Nanobody variants against a trigger factor domain

The target is the FKBP-type PPIase domain of trigger factor from Nitrobacter winogradskyi.

Target sequence: GDRITISFKGTIDGELFEGGSSEDILVVLGSNALIPGFEEQLVGAGVGETRTVKASFPGNYADSELAGKDAEFETTVSLIEAPEEL

Starting nanobody sequence: QLQLVESGGGLVQAGGSLRLSCTASGRTYIMGWFRQGPGKEREFVARIDGRGGSTYYADSVKGRFTISRDNAKNTLYLQMNSLKSEDTAVYYCAASSNALAQFEPDNLSWGKGTRVTVSS

Modelled complex:
Amino acid sequence: GDRITISFKGTIDGELFEGGSSEDILVVLGSNALIPGFEEQLVGAGVGETRTVKASFPGNYADSELAGKDAEFETTVSLIEAPEEL
Amino acid sequence: QLQLVESGGGLVQAGGSLRLSCTASGRTYIMGWFRQGPGKEREFVARIDGRGGSTYYADSVKGRFTISRDNAKNTLYLQMNSLKSEDTAVYYCAASSNALAQFEPDNLSWGKGTRVTVSS
Repeated sequence: GDRITISFKGTIDGELFEGGSSEDILVVLGSNALIPGFEEQLVGAGVGETRTVKASFPGNYADSELAGKDAEFETTVSLIEAPEEL
Repeated sequence: QLQLVESGGGLVQAGGSLRLSCTASGRTYIMGWFRQGPGKEREFVARIDGRGGSTYYADSVKGRFTISRDNAKNTLYLQMNSLKSEDTAVYYCAASSNALAQFEPDNLSWGKGTRVTVSS
């Protein structure tokens, strides 16, 4: 899948939380590297587009303070890279 | 990207102790240790959730190893007690920089490793 560069600002109940914001993160769409449901909400986004992504941390999530919590992520796509062999 | 530098490896007799350190060059979220013994696949050893959260250990090291972190120094530690020859491995520090990435090998930043040899 495409490799995209994103920045995001996450909130739980309107409040920023530790680990919930970052800039210039590389993601390969379809890799399932991110929490469930996140990557699919970025399908079809264009460079410079910002989306509000709503995702929940799974109940077995590694950080027990976040497990099971519902979060919103203001997510901006800054770069889209197709697979090298186009 | 995030750089991780391990130290503290060496040769130690069975029954002895060793403390590993890993210093990170940037923001870290979940940190942990993996190891790879001779002829084996890399395996999970321990992790610490968040910047002072809960710890989790592989069954093979429970009660003998203690993971901790010093957020002011951006440093992860592994205290290894009651070492056995089976603990001989290259120990790798691993970390995530955000909460979105799951704690799985393909999603983590990795150090180059520090060798621990436990002699009988």

Every structure and outcome here is a computed view of the interface, not a laboratory measurement.

Should D49S/L100Q be considered a gain-of-binding design relative to our template, the starting nanobody?

Result: No, it is predicted to lose binding. In the template, Asp49 lies against target Asp63, while Leu100 nestles among target Phe8, Phe38 and Phe73. Polar glutamine probably suits those rings poorly, but this design cannot be placed reliably, and either replacement could be responsible.

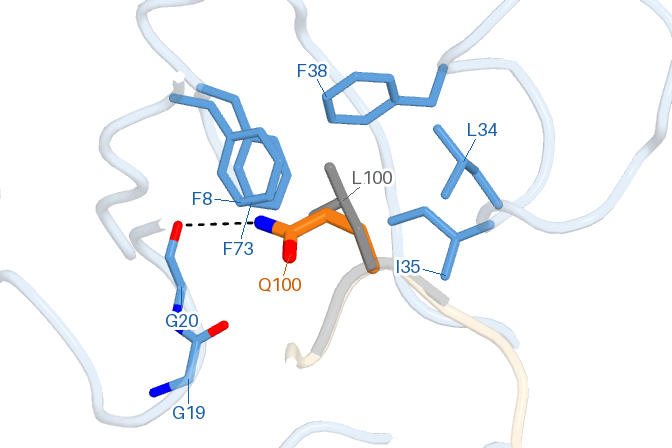
L100Q near target Phe8, Phe38 and Phe73, with the old side chain gray, the new one orange and target residues blue. These views use one predicted model apiece and draw its polar contacts as dashes; the text goes by what most predictions agree on, which may be fewer bonds.

If Y29R/N107W were adopted, would it be worth keeping?

Result: No, predicted binding declines sharply. The template's Tyr29 rests on target Glu18, Gly19 and Asp63, hydrogen bonding to the last, and its Asn107 bonds to the backbone of target Ala33. The new shapes may not fit, though no dependable pose shows how.

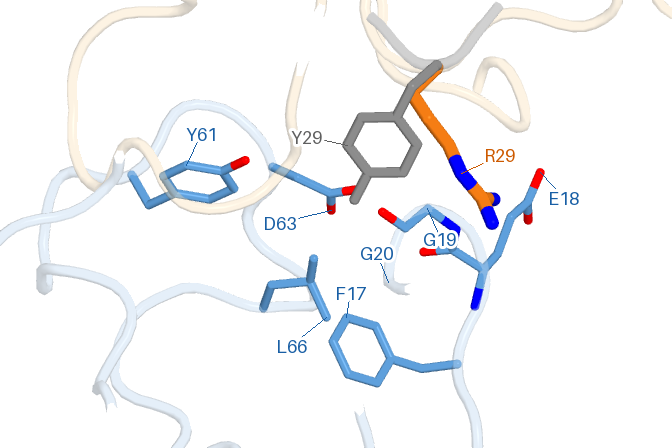
Y29R, laid onto the template's pose, near target Glu18, Gly19 and Asp63.

What is the verdict on R27T: tighter, looser or the same?

Result: About the same, as modelled, so the template stays. Binder Arg27 hydrogen bonds to the backbone of target Ser21, whereas threonine makes no lasting contact. Binder Arg51 also loses its salt bridge to target Glu18, while binder Arg47 gains a bond to the backbone of target Ala62. The Ser21 bond seems dispensable.

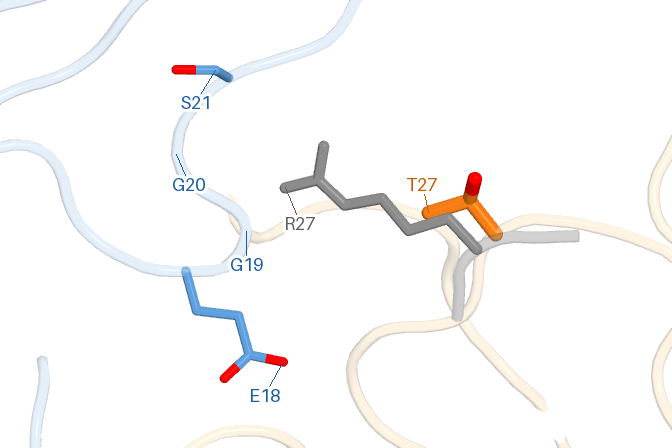
R27T near target Gly20 and Ser21.

Might R47W/L100F be expected to bind more poorly?

Result: Yes, far poorer binding is expected. The template's Arg47 leans on target Ala62, and its Leu100 occupies the target's phenylalanine cluster. A rigid ring might crowd either site, but the design's placement is too uncertain to tell.

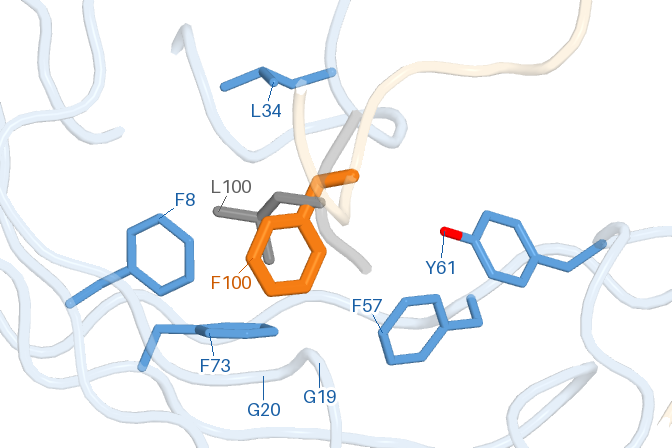
L100F near target Phe8, Phe57 and Phe73.

Following I30V/L100M, how does the binder compare with the template?

Result: It is predicted to bind worse. Binder Ile30 only grazes target Ala62 and Asp63, and valine shortens it. Methionine keeps binder position 100 hydrophobic but trades leucine's branching for flexibility. Shape may matter, although no reliable pose separates the two effects.

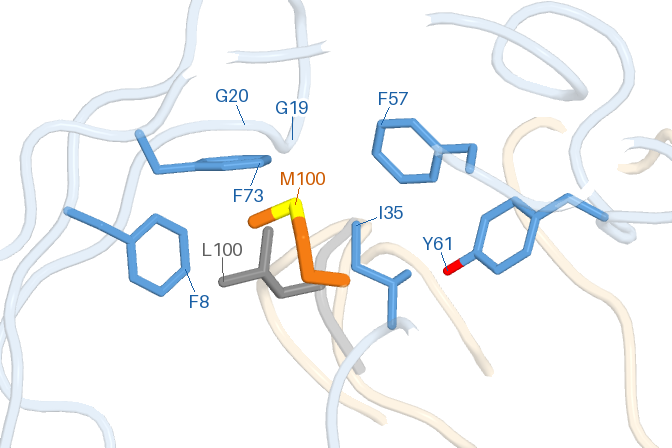
L100M near target Phe8, Ile35 and Phe73.

Should D49S alone be considered a gain-of-binding design?

Result: Yes, it gains predicted binding and becomes the template. Binder Asp49 presses against target Asp63, acid against acid, whereas serine only brushes it. Binder Ile30 and Phe103 now settle onto target Ala62, plausibly because the repulsion is relieved. This also points to L100Q as the liability in the first design.

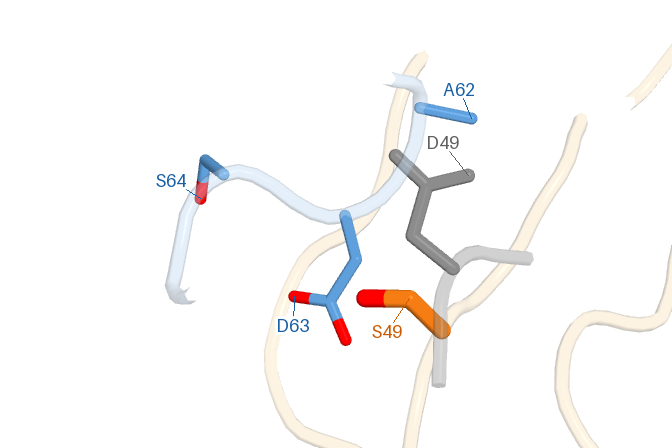
D49S near target Ala62, Asp63 and Ser64.

Would A99P be worth keeping?

Result: No, computed binding falls steeply, with no trustworthy pose. Binder Ala99 touches target Gly19 and Phe57, and its backbone hydrogen bonds with target Gly19 and Tyr61. Proline lacks an amide hydrogen and constrains the chain, which probably disrupts this arrangement.

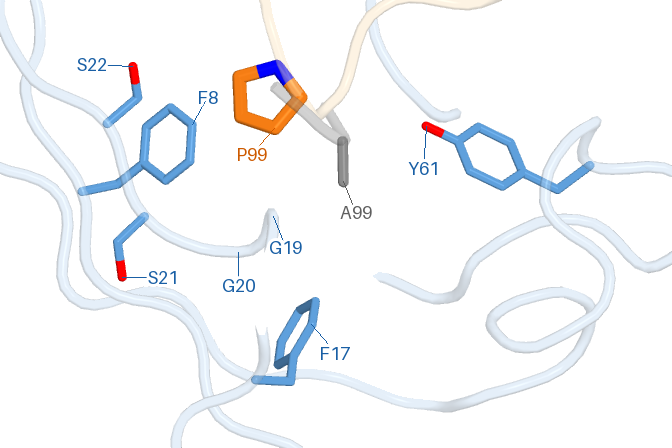
A99P near target Gly19, Gly20 and Tyr61.

Is S54I/A101V tighter, looser or the same?

Result: Tighter, by prediction, and it becomes the template. Binder position 54 trades a hydrogen bond to target Ser64 for packing against target Glu65. Binder Val101, like alanine, only skims target Ala33, Leu34 and Tyr61. Nearby, binder Gln102 gains contact with target Ile35, and binder Asn107 loses its hydrogen bond to target Ala33. Neither replacement can take sole credit.

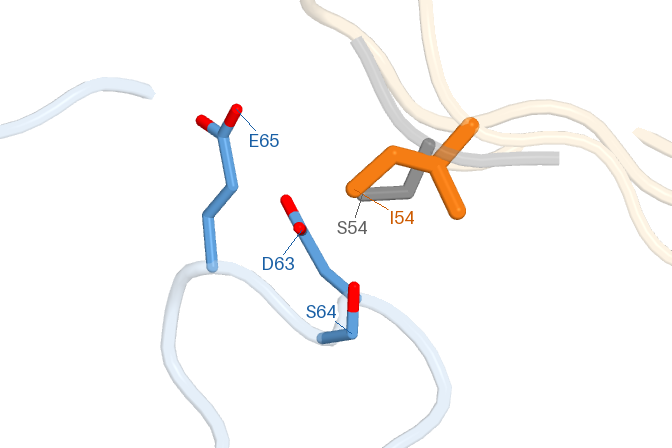
S54I near target Ser64 and Glu65.

Might R27G be expected to bind more poorly?

Result: Yes, poorer binding is expected. Glycine gives up the bond to target Ser21, but so does the tolerated threonine, so contacts do not explain the difference. Perhaps glycine makes this binder loop too flexible.

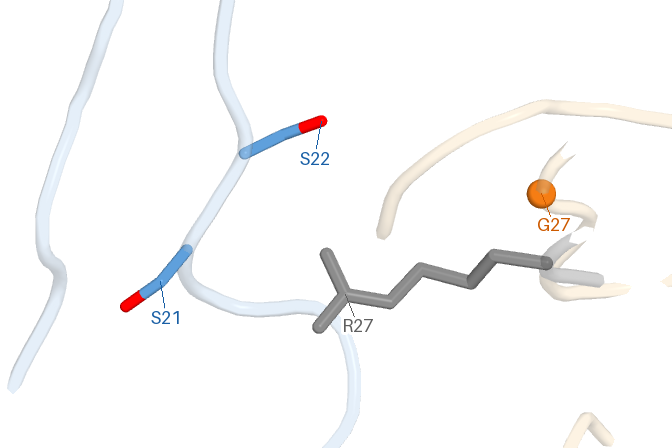
R27G near target Ser21 and Ser22.

Following Y29T/A99D, how does the binder compare with the template?

Result: It binds worse in the prediction. Binder Thr29 loses tyrosine's packing and its hydrogen bond to target Asp63. Binder Asp99 keeps the backbone bonds and additionally reaches target Phe17 and Leu66, but brings negative charge close to that same Asp63. The lost ring, the repulsion or both seem to outweigh contacts gained here and elsewhere.

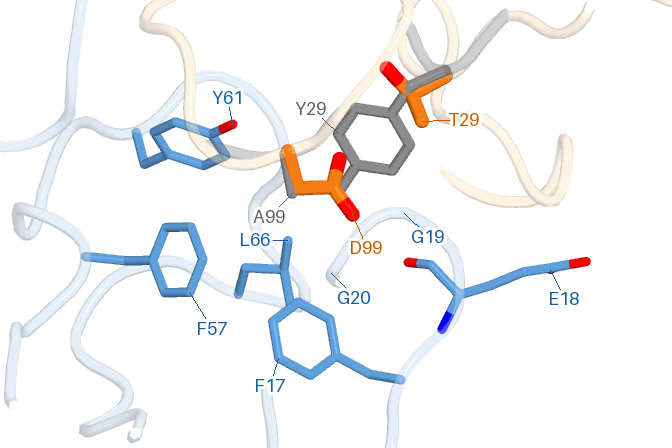
Y29T/A99D near target Phe17, Gly19, Phe57 and Leu66.

Should I30G/N107F be considered a gain-of-binding design?

Result: No, the predicted loss is large. Binder Phe107 reaches target Asn32 as well as Ala33, but binder Gly30 loses hold of target Ala62. Binder Ala99 also stops packing against target Phe57, as does binder Gln102 against target Leu34 and Ile35, suggesting a disturbance that spreads beyond the replacements.

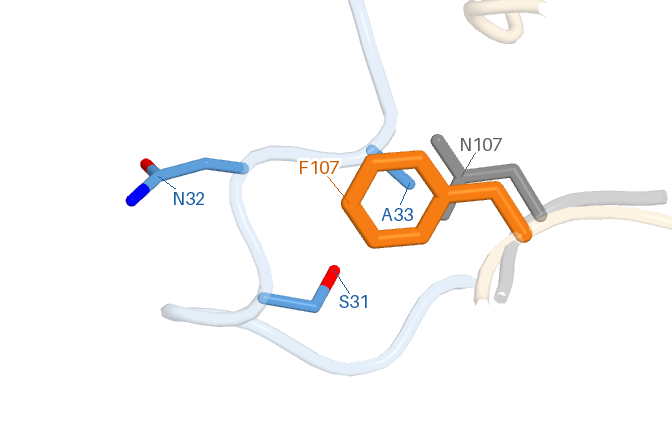
N107F near target Asn32 and Ala33.

If L100P/F103V were adopted, would it be worth keeping?

Result: No, modelled binding declines greatly, and the pose is uncertain. The template's Leu100 both packs in the aromatic cluster and pairs its backbone with target Ile35, while its Phe103 lightly touches target Ala62. Proline could spoil both of leucine's roles, though valine may share the blame.

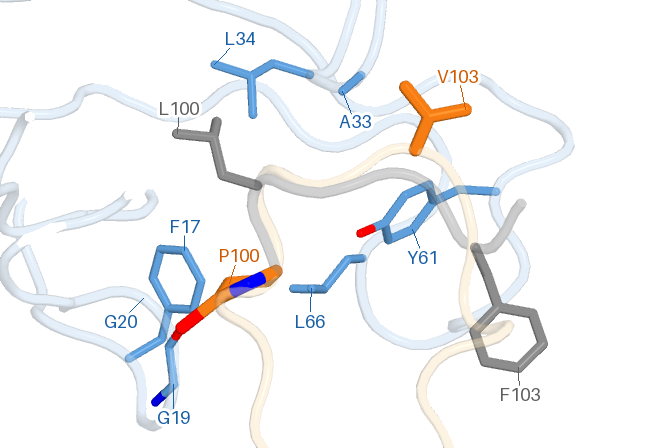
L100P/F103V near target Gly19, Leu34 and Tyr61.

What is the verdict on S49F/N107D: tighter, looser or the same?

Result: Much looser, as computed. Binder Phe49 lies against target Ala62 and Asp63, but binder Ile30 and Arg47 lose their packing there, and binder Ile54 leaves target Glu65. The ring may wedge its neighbours away. Binder Asp107 still touches target Ala33, although its charge could also cost something. A new hydrogen bond from binder Ser97 to target Ser22 does not compensate.

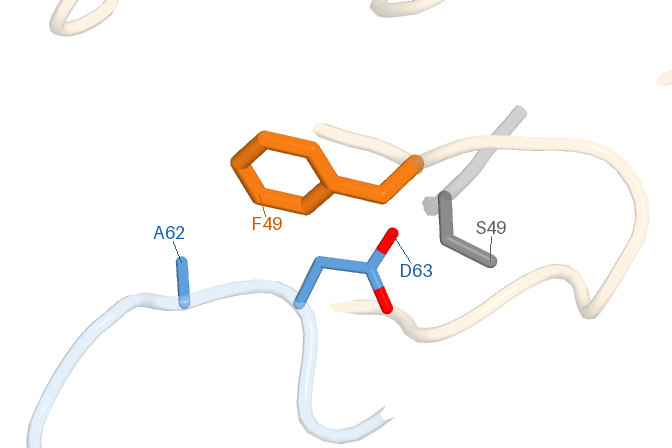
S49F near target Ala62 and Asp63.

Might R51N/V101I be expected to bind more poorly?

Result: No, predicted binding is similar, and the template stays. Binder Arg51 offers target Glu18 a salt bridge, packing and a backbone hydrogen bond, whereas asparagine scarcely reaches it. Binder Ile101 keeps valine's light contacts. Either the Arg51 interactions matter little or isoleucine offsets their loss.

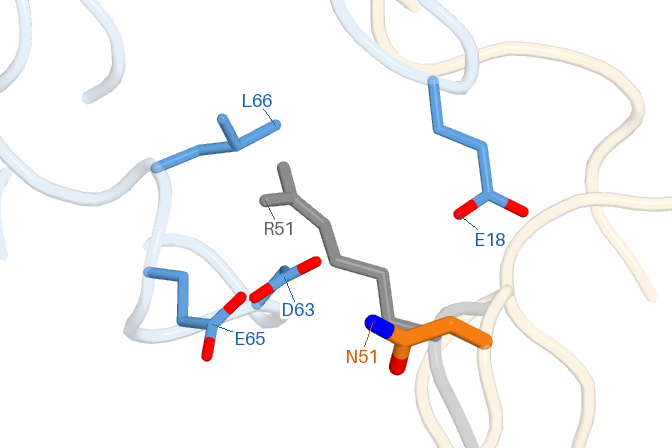
R51N near target Glu18 and Glu65.

Following I54R/V101I, how does the binder compare with the template?

Result: It is predicted to bind better and becomes the template. Binder Arg54 keeps the packing against target Glu65 and adds salt bridges to target Asp63 and Glu65. Binder Ile101 still only skims the surface. Positive charge meeting an acidic loop is the likelier explanation, though I54R is not tested alone.

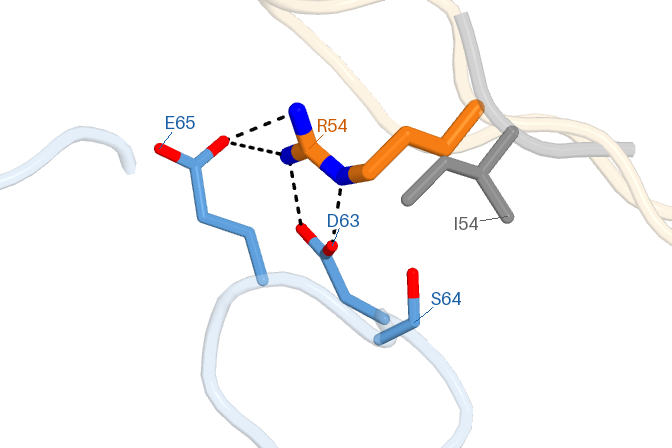
I54R near target Asp63 and Glu65.

Should Q102D/N107F be considered a gain-of-binding design?

Result: No, predicted binding drops sharply. Binder Gln102 hydrogen bonds with the target backbone at Asn32, Ala33 and Leu34, and lies against target Leu34 and Ile35. Aspartate, shorter and lacking a side-chain donor, retains only a glancing touch on Ala33. Binder Phe107 again reaches target Asn32, but it appears in two large losses and may contribute.

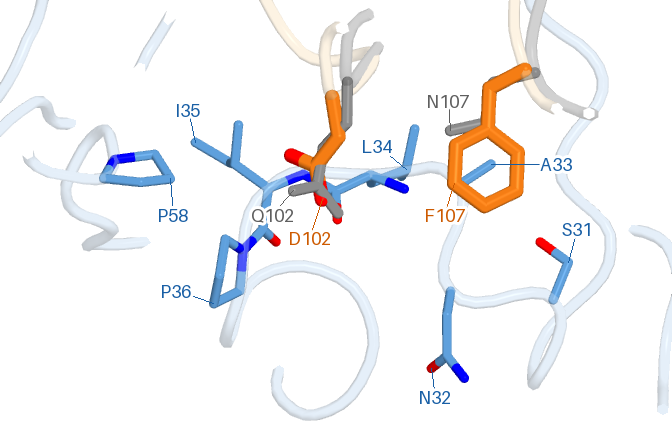
Q102D/N107F near target Asn32, Ala33, Leu34 and Ile35.

Would G50R be worth keeping?

Result: No, modelled binding declines. Binder Arg50 forms a salt bridge with target Glu18, which glycine hardly reaches, and binder Arg54 gains a bond to target Ser64. However, binder Tyr29 loses its packing against target Glu18 and Asp63, and binder Ser49 loses its own against Asp63. The bulky arginine apparently displaces more useful contacts.

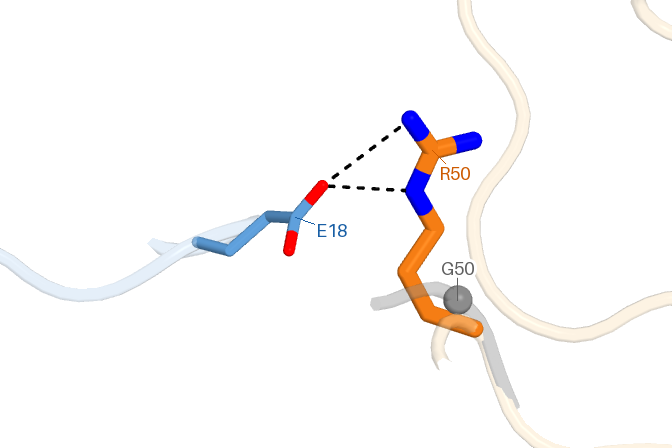
G50R near target Glu18.

Is R51Y/I101L tighter, looser or the same?

Result: Looser, by prediction. Binder Tyr51 preserves arginine's backbone bond and packing with target Glu18, and binder Leu101 skims the same residues as isoleucine. Binder Gln102 loses contact with target Ile35, but the contacts otherwise explain little.

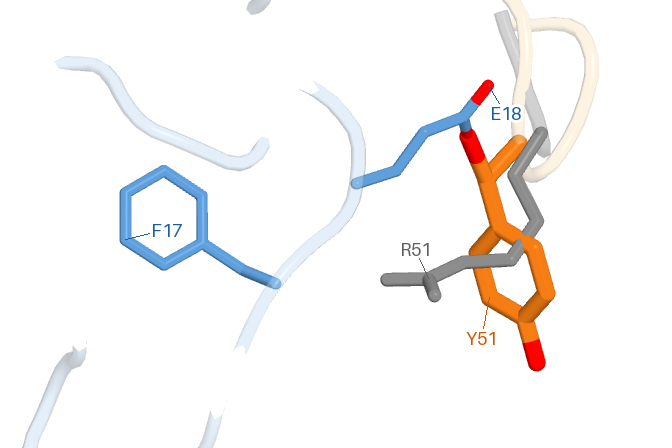
R51Y near target Phe17 and Glu18.

The best design overall carries D49S/S54R/A101I relative to the start. It is predicted to bind far better, and its interface is modelled with confidence.

Final sequence: QLQLVESGGGLVQAGGSLRLSCTASGRTYIMGWFRQGPGKEREFVARISGRGGRTYYADSVKGRFTISRDNAKNTLYLQMNSLKSEDTAVYYCAASSNALIQFEPDNLSWGKGTRVTVSS

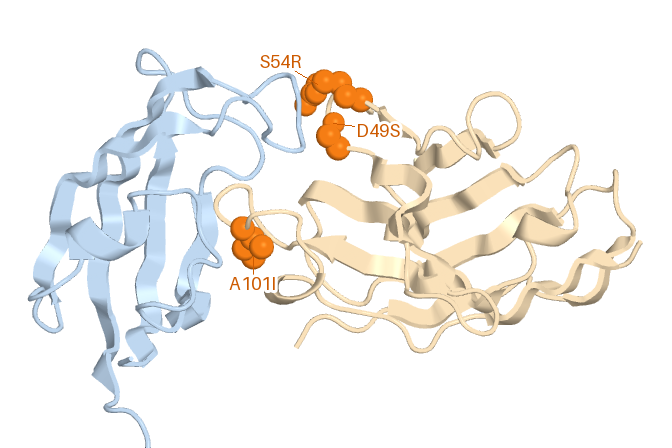
The final complex, with the target pale blue, the binder pale orange and the D49S/S54R/A101I side chains as orange spheres.

What, then, does this target want? At the centre, the predictions favor binder Ala99 against target Gly19 and Phe57, binder Leu100 among the target's phenylalanines, and binder Gln102 bonding along the target backbone from Asn32 to Leu34. Isoleucine is accommodated at binder position 101.

Around the target's acidic loop, they favor a binder with aromatic, hydrogen-bonding Tyr29, hydrophobic Ile30, small, neutral Ser49 and positive Arg54.

They disfavor, in the binder, an acid at 49, proline at 99, glycine at 27 and arginine at 50. Paired replacements also caution, less directly, against bulk at 49, an acid at 99, and replacing Leu100, Gln102 or Asn107. Added contacts tend to fare poorly in the predictions when they cost packing that is already in place.